# Nanobody mutations against a Bacillota glyoxalase superfamily protein

The target is a Glyoxalase/Bleomycin resistance protein/Dioxygenase superfamily protein from Bacillota.

Target sequence: MLFQRIDTVFVLVPHLETAKGWYTKVLELPVLFEDVTNNRIVLKLGETPLTLWKTDTTYESNRPPHFNFFSEDIETAHSHLRNKGVTVEAIETYDSMSSFVFYDPFGNKLEVCSF

Starting nanobody, numbered sequentially rather than by an antibody scheme: EVQLVESGGGLVQPGGSLRLSCAASGFTFDEFAMYWVRQAPGKGLEWVATIQANGDDTYYVDSVKGRFTISRDNAKKSLYLQMNSLRAEDTAVYYCARIAPSGEDEDSNQVNGWYRGQGTLVTVSS

The predicted pose of the binder on its target:
Amino acid sequence: MLFQRIDTVFVLVPHLETAKGWYTKVLELPVLFEDVTNNRIVLKLGETPLTLWKTDTTYESNRPPHFNFFSEDIETAHSHLRNKGVTVEAIETYDSMSSFVFYDPFGNKLEVCSF
Amino acid sequence: EVQLVESGGGLVQPGGSLRLSCAASGFTFDEFAMYWVRQAPGKGLEWVATIQANGDDTYYVDSVKGRFTISRDNAKKSLYLQMNSLRAEDTAVYYCARIAPSGEDEDSNQVNGWYRGQGTLVTVSS
Repeated sequence: MLFQRIDTVFVLVPHLETAKGWYTKVLELPVLFEDVTNNRIVLKLGETPLTLWKTDTTYESNRPPHFNFFSEDIETAHSHLRNKGVTVEAIETYDSMSSFVFYDPFGNKLEVCSF
Repeated sequence: EVQLVESGGGLVQPGGSLRLSCAASGFTFDEFAMYWVRQAPGKGLEWVATIQANGDDTYYVDSVKGRFTISRDNAKKSLYLQMNSLRAEDTAVYYCARIAPSGEDEDSNQVNGWYRGQGTLVTVSS
């Protein structure tokens, strides 16, 4: 098989140090390494890391998420983010899957699912 | 209807201070993170600062860190930006903004997933 795995997922952010602070503190994703040359910070997330990539951002929050997080306990994940003051949408259940949307400090739309 | 009304802009000399205000209505203010964004003449929008719903966590673009302070008064449904040590490059129209989450597209006053007001002009000039 020529393509073997998804190596990383990207989140575009306007400022790496601010984004690092939030993602490590609020989402509790440790830093794996920083790639200063390419304006990226790689965060540990299970088998597939999440990479913060500095770009000149657009202020567009209606774009669908390009990936979602999985949580075994979506109610606790929701409460954790809400208690941290994160903008969260209500948990929705469709068939056997539950999910909710939340937003990072730059307006990036993110999603958590559980099934 | 979500409405955001900015005020407090004006002409100020470099090194001066201004305090911007944003009056919010039409939504449960204390449930949303609030933002200041700005647009310099002939430029695109630039994120300036974010304050989370409970007022405890604040985030700033590096160019304003240490000079600008974002704050909110949830009882008064008001957002503020204290701007100190102003520089010529801070000249811009400043907008108060809130995310328009999915399912809040029932009216046409949001743009690209954001609600924002009309803006208030800050001019820093000697």

All structures and binding effects described here are predicted by computation, and none has been measured in a laboratory.

Trial 1. Pro101Lys replaces a proline in the binder's CDR3 loop that rests against target Glu89. The mutation is expected to help greatly, and this design becomes the current lead. Lys101 keeps the Glu89 contact and hydrogen bonds to the backbone of target Val88, while neighbouring binder Ser102 gains a side-chain hydrogen bond to Glu89. A positive charge suits a nearby glutamate, but the benefit may come mainly from removing proline's rigid ring, which could let the loop settle against the target.

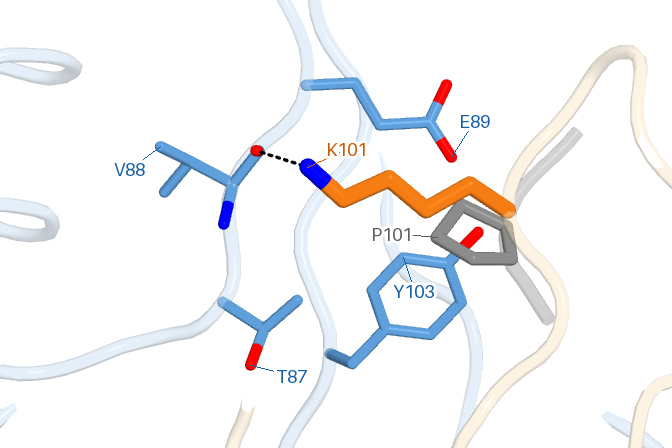
Pro101Lys, with the old side chain in gray, the new one in orange, and target Thr87, Val88, Glu89 and Tyr103 in blue. Each close-up shows one of several predicted models, with close polar atoms joined by dashes; a bond that most other predictions lack is treated as absent in the text.

Trial 2. Ile99Val shortens a CDR3 side chain that touches target Tyr103 and Gly107. This is expected to help, and Val99 is carried forward. Valine stays against Tyr103 but no longer reaches Gly107. Elsewhere, binder Phe32 now meets target Thr87, and binder Ala53 meets target Gly85. The smaller residue probably allows CDR1 and CDR2 to sit closer to the target.

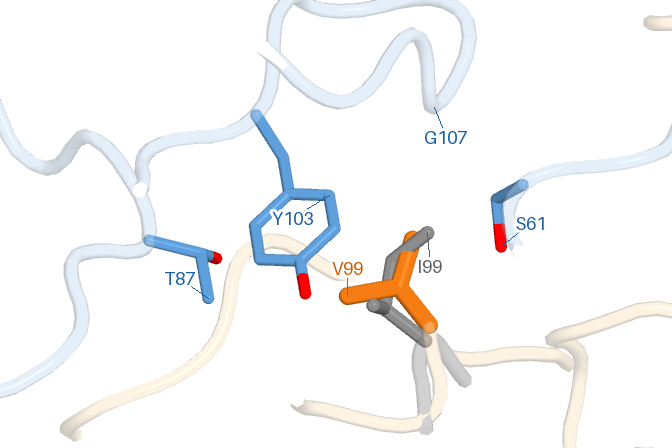
Ile99Val beside target Ser61, Thr87, Tyr103 and Gly107.

Trial 3. Asn112Gln lengthens a CDR3 residue that lies against target Glu60 and shares a backbone-to-backbone hydrogen bond with target Ser61. Little change is expected, so the current lead stands. Gln112 retains these contacts and adds a hydrogen bond to Glu60. That bond may do little more than replace those both polar groups would make with water.

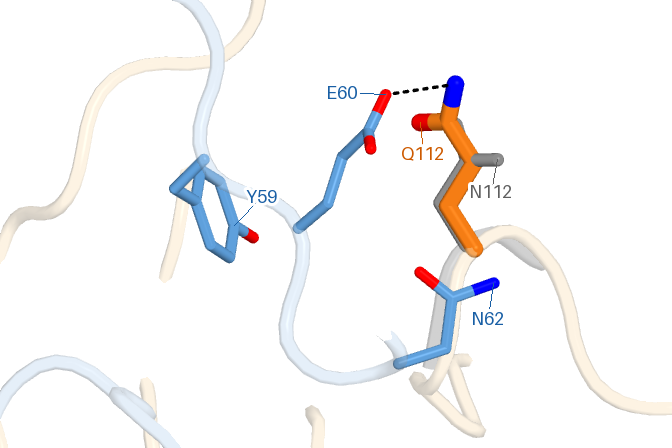
Asn112Gln near target Tyr59, Glu60 and Asn62.

Trial 4. Asn112Gly removes the side chain that rests on target Glu60, next to the backbone link with target Ser61. The mutation is expected to be neutral and is not kept. Gly112 only grazes target Ser61 and Asn62, and binder Ser102 loses its hydrogen bond to target Lys109. Tolerance of these losses suggests that the asparagine contributes little.

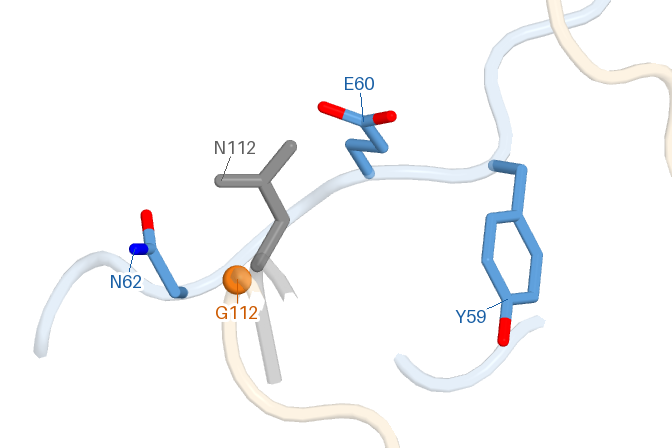
Asn112Gly with target Tyr59, Glu60 and Asn62.

Trial 5. Val99Leu enlarges the CDR3 residue that contacts target Tyr103. It is expected to hurt badly, and the current lead keeps valine. Leu99 reaches target Gly107 as well as Tyr103, but binder Phe32 leaves target Thr87. Hydrogen bonds from binder Tyr35 and Ala53 to the target backbone, at Asp104 and Gly85 respectively, also disappear. As with isoleucine, the extra bulk seems to hold neighbouring loops away, and leucine's different branching may add to the problem.

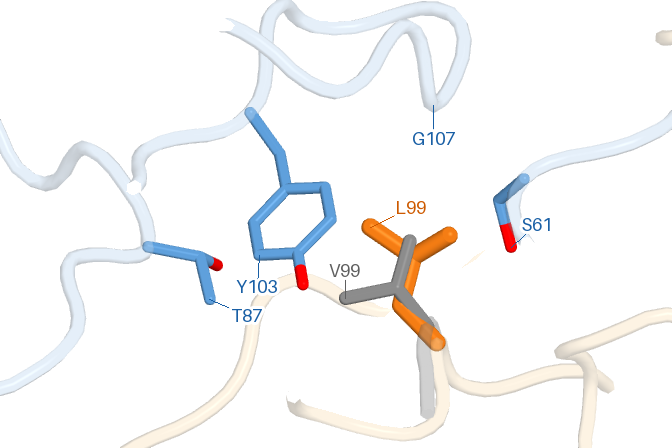
Val99Leu among target Ser61, Thr87, Tyr103 and Gly107.

Trial 6. Thr50Ser takes a methyl group from a CDR2 residue that touches target Pro105 and hydrogen bonds to its backbone. This is expected neither to help nor to hurt, and the current lead is unchanged. Serine reproduces the contact and the hydrogen bond, so the methyl group appears dispensable.

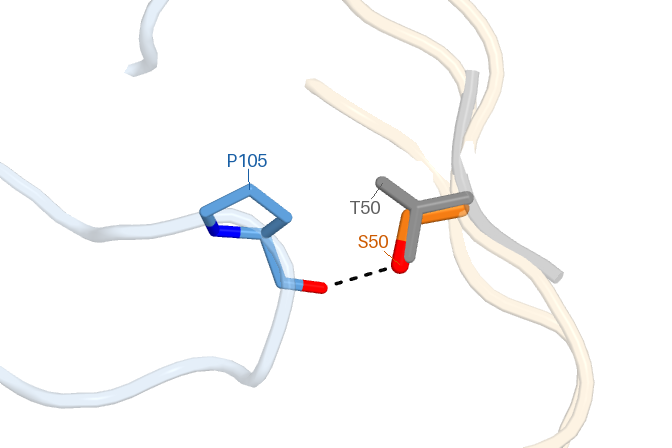
Thr50Ser next to target Pro105.

Trial 7. Thr50Tyr puts an aromatic ring in place of the same threonine, with its contact and hydrogen bond to target Pro105. The mutation is expected to help and joins the current lead. Tyr50 still touches Pro105, but the hydrogen bond to that backbone now comes from Trp47 in the binder's framework, which also gains contact with target His15. Binder Gln52 forms a hydrogen bond to the backbone of target Lys84. In exchange, binder Tyr59 leaves Pro105 and binder Asp62 loses its hold on His15. The gain probably reflects this wider adjustment around the ring.

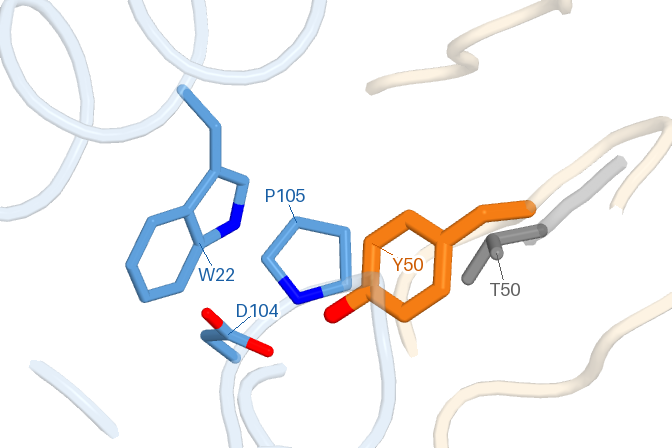
Thr50Tyr alongside target Trp22, Asp104 and Pro105.

Trial 8. Tyr59Val replaces a tyrosine in the binder's CDR2 that lies against Thr18 and Trp22 on a target helix. The swap is expected to hurt, so tyrosine stays. Val59 reaches only Thr18. Binder Asp57 also loses its close contact with target Lys25, as does binder Trp114 with target Phe106. Valine is hydrophobic, but it is probably too short to stand in for a ring against Trp22.

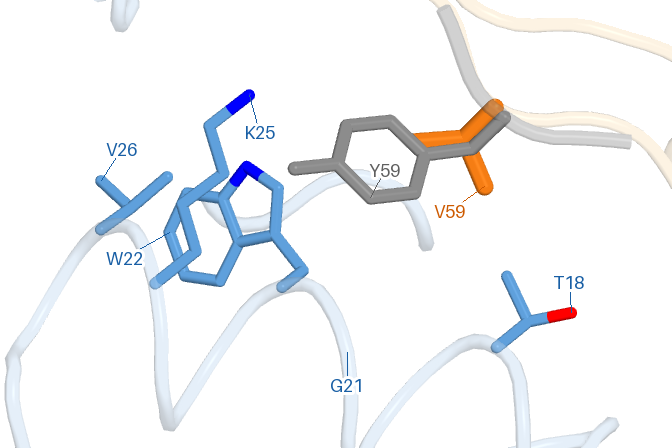
Binder Tyr59Val with target Thr18, Gly21, Trp22, Lys25 and Val26.

Trial 9. Lys101Thr changes the CDR3 lysine that touches target Glu89 and hydrogen bonds to the backbone of target Val88. No real difference is expected, and the current lead retains lysine. Thr101 keeps the Glu89 contact without the hydrogen bond or the positive charge. This supports the idea that the gain in trial 1 comes largely from losing proline.

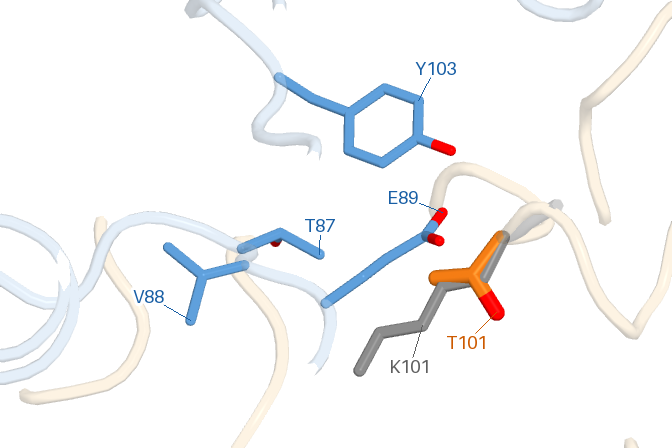
Lys101Thr beside target Thr87, Val88, Glu89 and Tyr103.

Trial 10. Asn112Lys brings a positive charge to the CDR3 position that contacts target Glu60 and bonds to the backbone of target Ser61. Predicted binding stays about level, and the mutation is not adopted. Lys112 preserves those contacts and forms a salt bridge with Glu60. The cost of drawing charged groups out of water and restraining a flexible side chain may cancel the attraction.

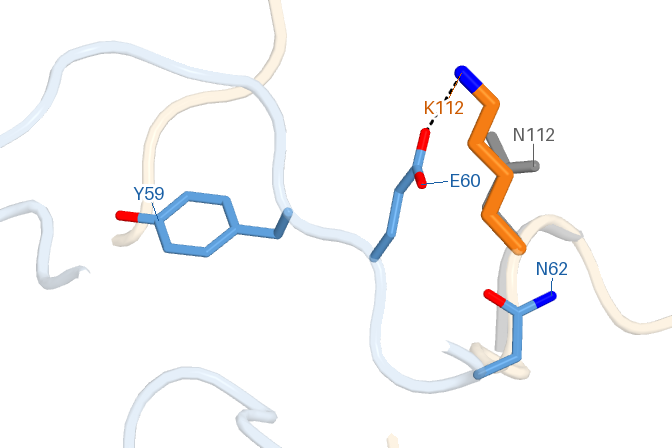
Asn112Lys near target Tyr59, Glu60 and Asn62.

Trial 11. Ser102Phe replaces a CDR3 serine whose hydroxyl hydrogen bonds to target Glu89 and Lys109, and whose backbone also bonds to Glu89. This is expected to hurt, and serine remains in the current lead. Phe102 keeps only the backbone bond. A large nonpolar ring cannot do the hydroxyl's job and is probably a poor neighbour for these charged side chains.

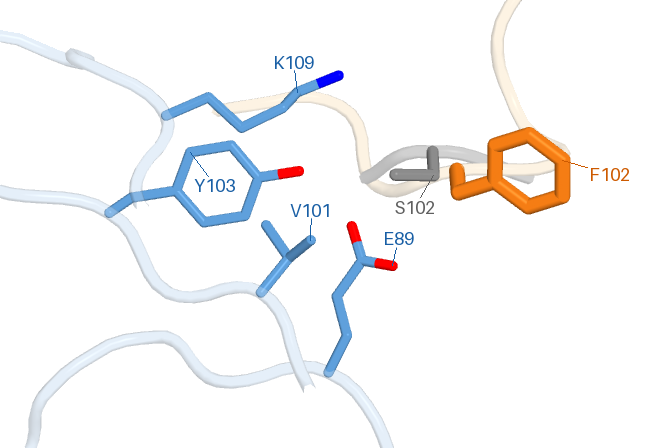
Ser102Phe among target Glu89, Val101, Tyr103 and Lys109.

Trial 12. Asn112Gly is tried again, now with Tyr50 in the binder, where the asparagine still contacts target Glu60 and bonds to target Ser61. Once more it is expected to make little difference and is left out. This time Gly112 holds the backbone-to-backbone hydrogen bond with Ser61, though the Glu60 contact is gone. Together with the glutamine and lysine results, this suggests that the side chain here matters little.

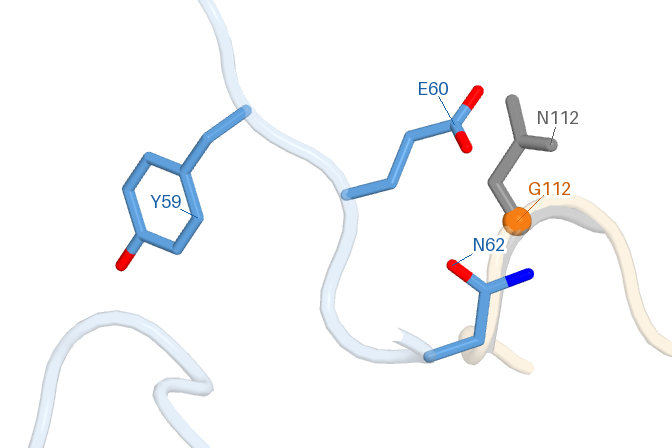
Asn112Gly beside target Tyr59, Glu60 and Asn62.

Trial 13. Lys101Val substitutes a small, branched hydrophobic residue for the lysine that meets target Glu89 and the backbone of target Val88. The expected effect is neutral, leaving the current lead as it is. Val101 touches Glu89 and target Tyr103, and binder Trp114 gains contact with target Glu60. The Val88 bond is lost, along with binder Val99's contact with target Thr87 and binder Ser102's bond to target Lys109. These gains and losses may roughly balance.

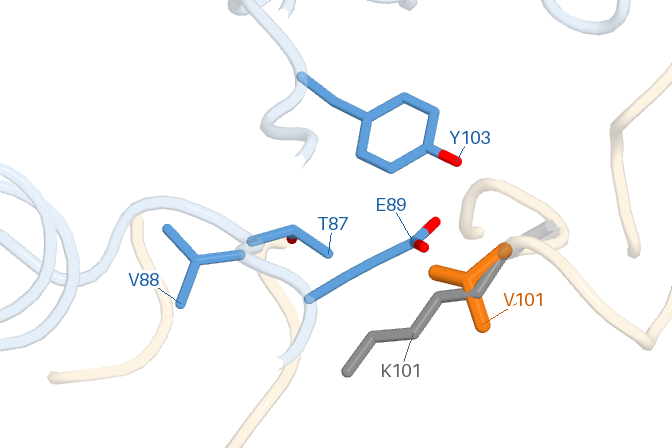
Lys101Val with target Thr87, Val88, Glu89 and Tyr103.

Trial 14. Lys101Leu places a larger hydrophobic residue where lysine contacts target Glu89 and bonds to target Val88. It is expected to leave binding much the same, so lysine stays. Leu101 lies against Glu89 and target Tyr103 without the Val88 bond, while binder Asp57 and Val99 lose close contact with target Lys25 and Thr87, respectively. Position 101 appears to accept charged, polar and nonpolar side chains about equally.

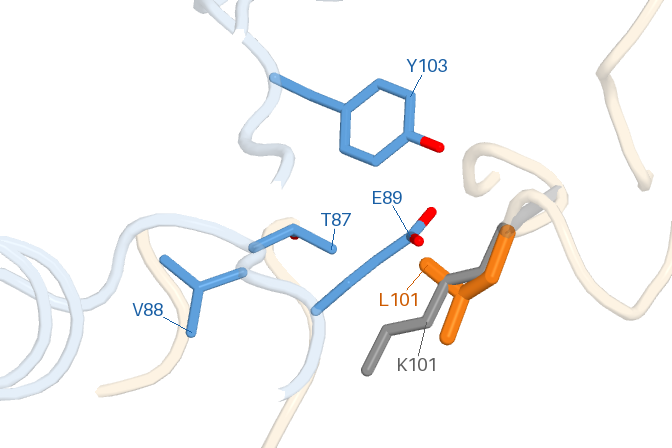
Lys101Leu alongside target Thr87, Val88, Glu89 and Tyr103.

Trial 15. Gln52Tyr alters a CDR2 glutamine that touches target Gly85 and hydrogen bonds to target Trp22 and the backbone of target Lys84. Neither help nor harm is expected, and glutamine is retained. Tyr52 keeps a hydrogen bond to Trp22 and spreads across target Lys84, Gly85 and Val86, but gives up the bond to the Lys84 backbone. The broader contact plausibly makes up for that loss.

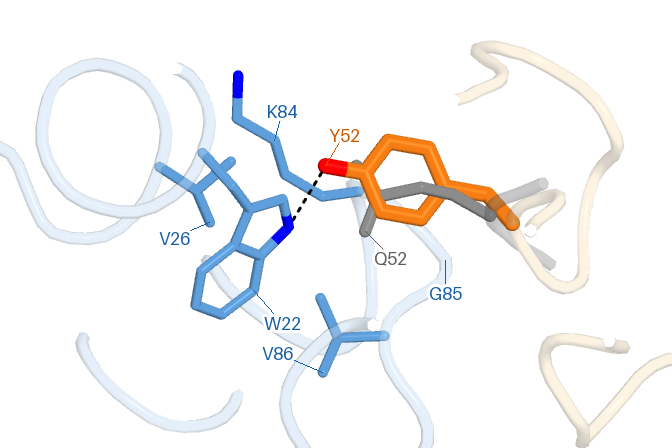
Gln52Tyr among target Trp22, Val26, Lys84, Gly85 and Val86.

Trial 16. Tyr59Ser exchanges the binder's ring against target Thr18 and Trp22 for a small polar side chain. The mutation is expected to hurt and is dropped. Ser59 makes only glancing contact with Thr18. Binder Asp57 no longer rests on target Lys25, nor binder Val99 on target Thr87. Since serine and valine both lose Trp22, the size and reach of tyrosine's ring are probably what count.

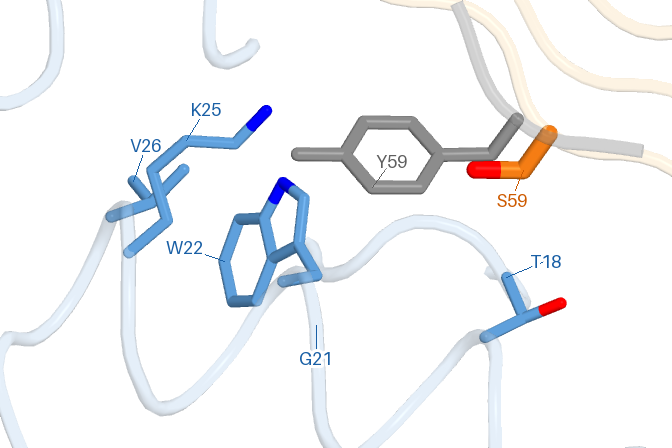
Binder Tyr59Ser near target Thr18, Gly21, Trp22, Lys25 and Val26.

Trial 17. Tyr50Arg puts a long, charged side chain in place of the CDR2 ring that rests on target Pro105. This is expected to hurt severely, and the current lead keeps tyrosine. Arg50 still touches Pro105, and binder Tyr35 gains a hydrogen bond to that residue's backbone. However, binder Trp47 loses its own bond there and its contact with target Thr18, and binder Asp57 loses close contact with target Lys25. A likely cause is the cost of enclosing a charge in largely nonpolar surroundings.

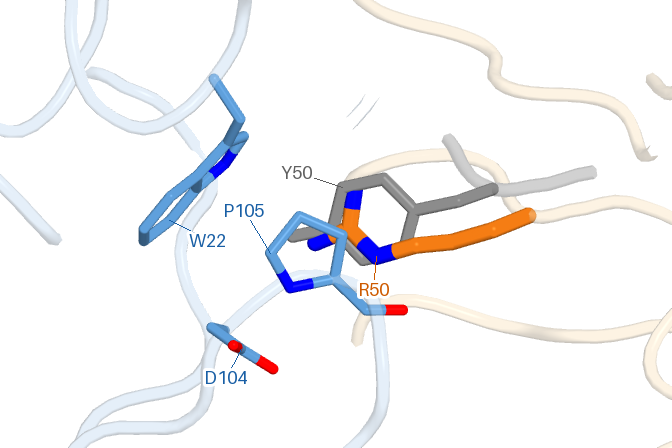
Tyr50Arg beside target Trp22, Asp104 and Pro105.

Trial 18. Ala53Ser adds a hydroxyl to a CDR2 residue that sits against target Gly85 and shares a backbone-to-backbone hydrogen bond with it. Binding is expected to be essentially unchanged, and alanine stays. Ser53 keeps these contacts, and its hydroxyl also bonds to the Gly85 backbone. The added bond may be worth no more than the hydration it replaces.

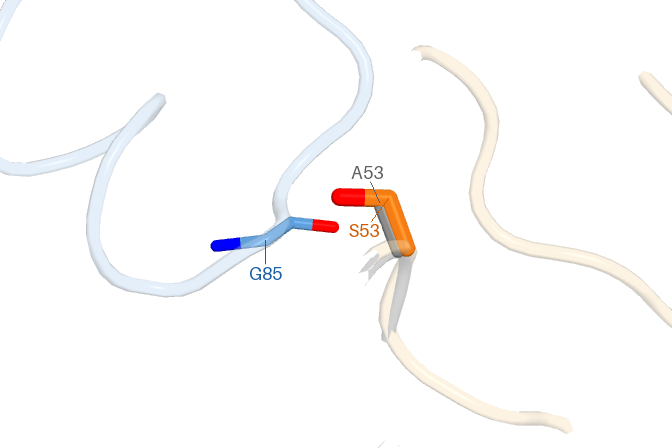
Ala53Ser next to target Gly85.

The best design overall is the one from trial 7, which carries Thr50Tyr, Ile99Val and Pro101Lys. Together these mutations are expected to help greatly relative to the starting nanobody, and the interface is predicted with confidence.

Final sequence: EVQLVESGGGLVQPGGSLRLSCAASGFTFDEFAMYWVRQAPGKGLEWVAYIQANGDDTYYVDSVKGRFTISRDNAKKSLYLQMNSLRAEDTAVYYCARVAKSGEDEDSNQVNGWYRGQGTLVTVSS

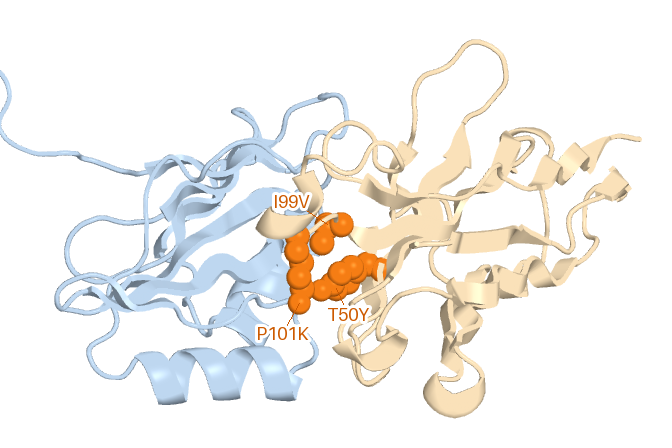
The whole final complex, with the target in pale blue, the binder in pale orange, and the side chains changed by Thr50Tyr, Ile99Val and Pro101Lys as orange spheres.

Against this target, the predictions favor a CDR3 that fits closely around target Thr87, Glu89, Tyr103 and Lys109. Binder position 99 does best with a compact valine. Position 101 benefits from losing proline, with lysine, threonine, valine and leucine serving about equally. At position 102, a small hydrogen-bonding serine is preferred to phenylalanine.

In CDR2, the predictions favor tyrosine at binder position 50, against target Pro105, and at binder position 59, against target Thr18 and Trp22. Binder Tyr35, Trp47 and Trp114 supply further aromatic contacts around target Pro105, Phe106 and Gly107, although no trial tests them. Binder positions 52, 53 and 112 tolerate the substitutions tried, but an added hydrogen bond, salt bridge or broader contact there brings no predicted gain. The choices to avoid in the binder, according to the predictions, are extra bulk at 99, proline at 101, a large nonpolar ring at 102, arginine at 50 and a short side chain at 59.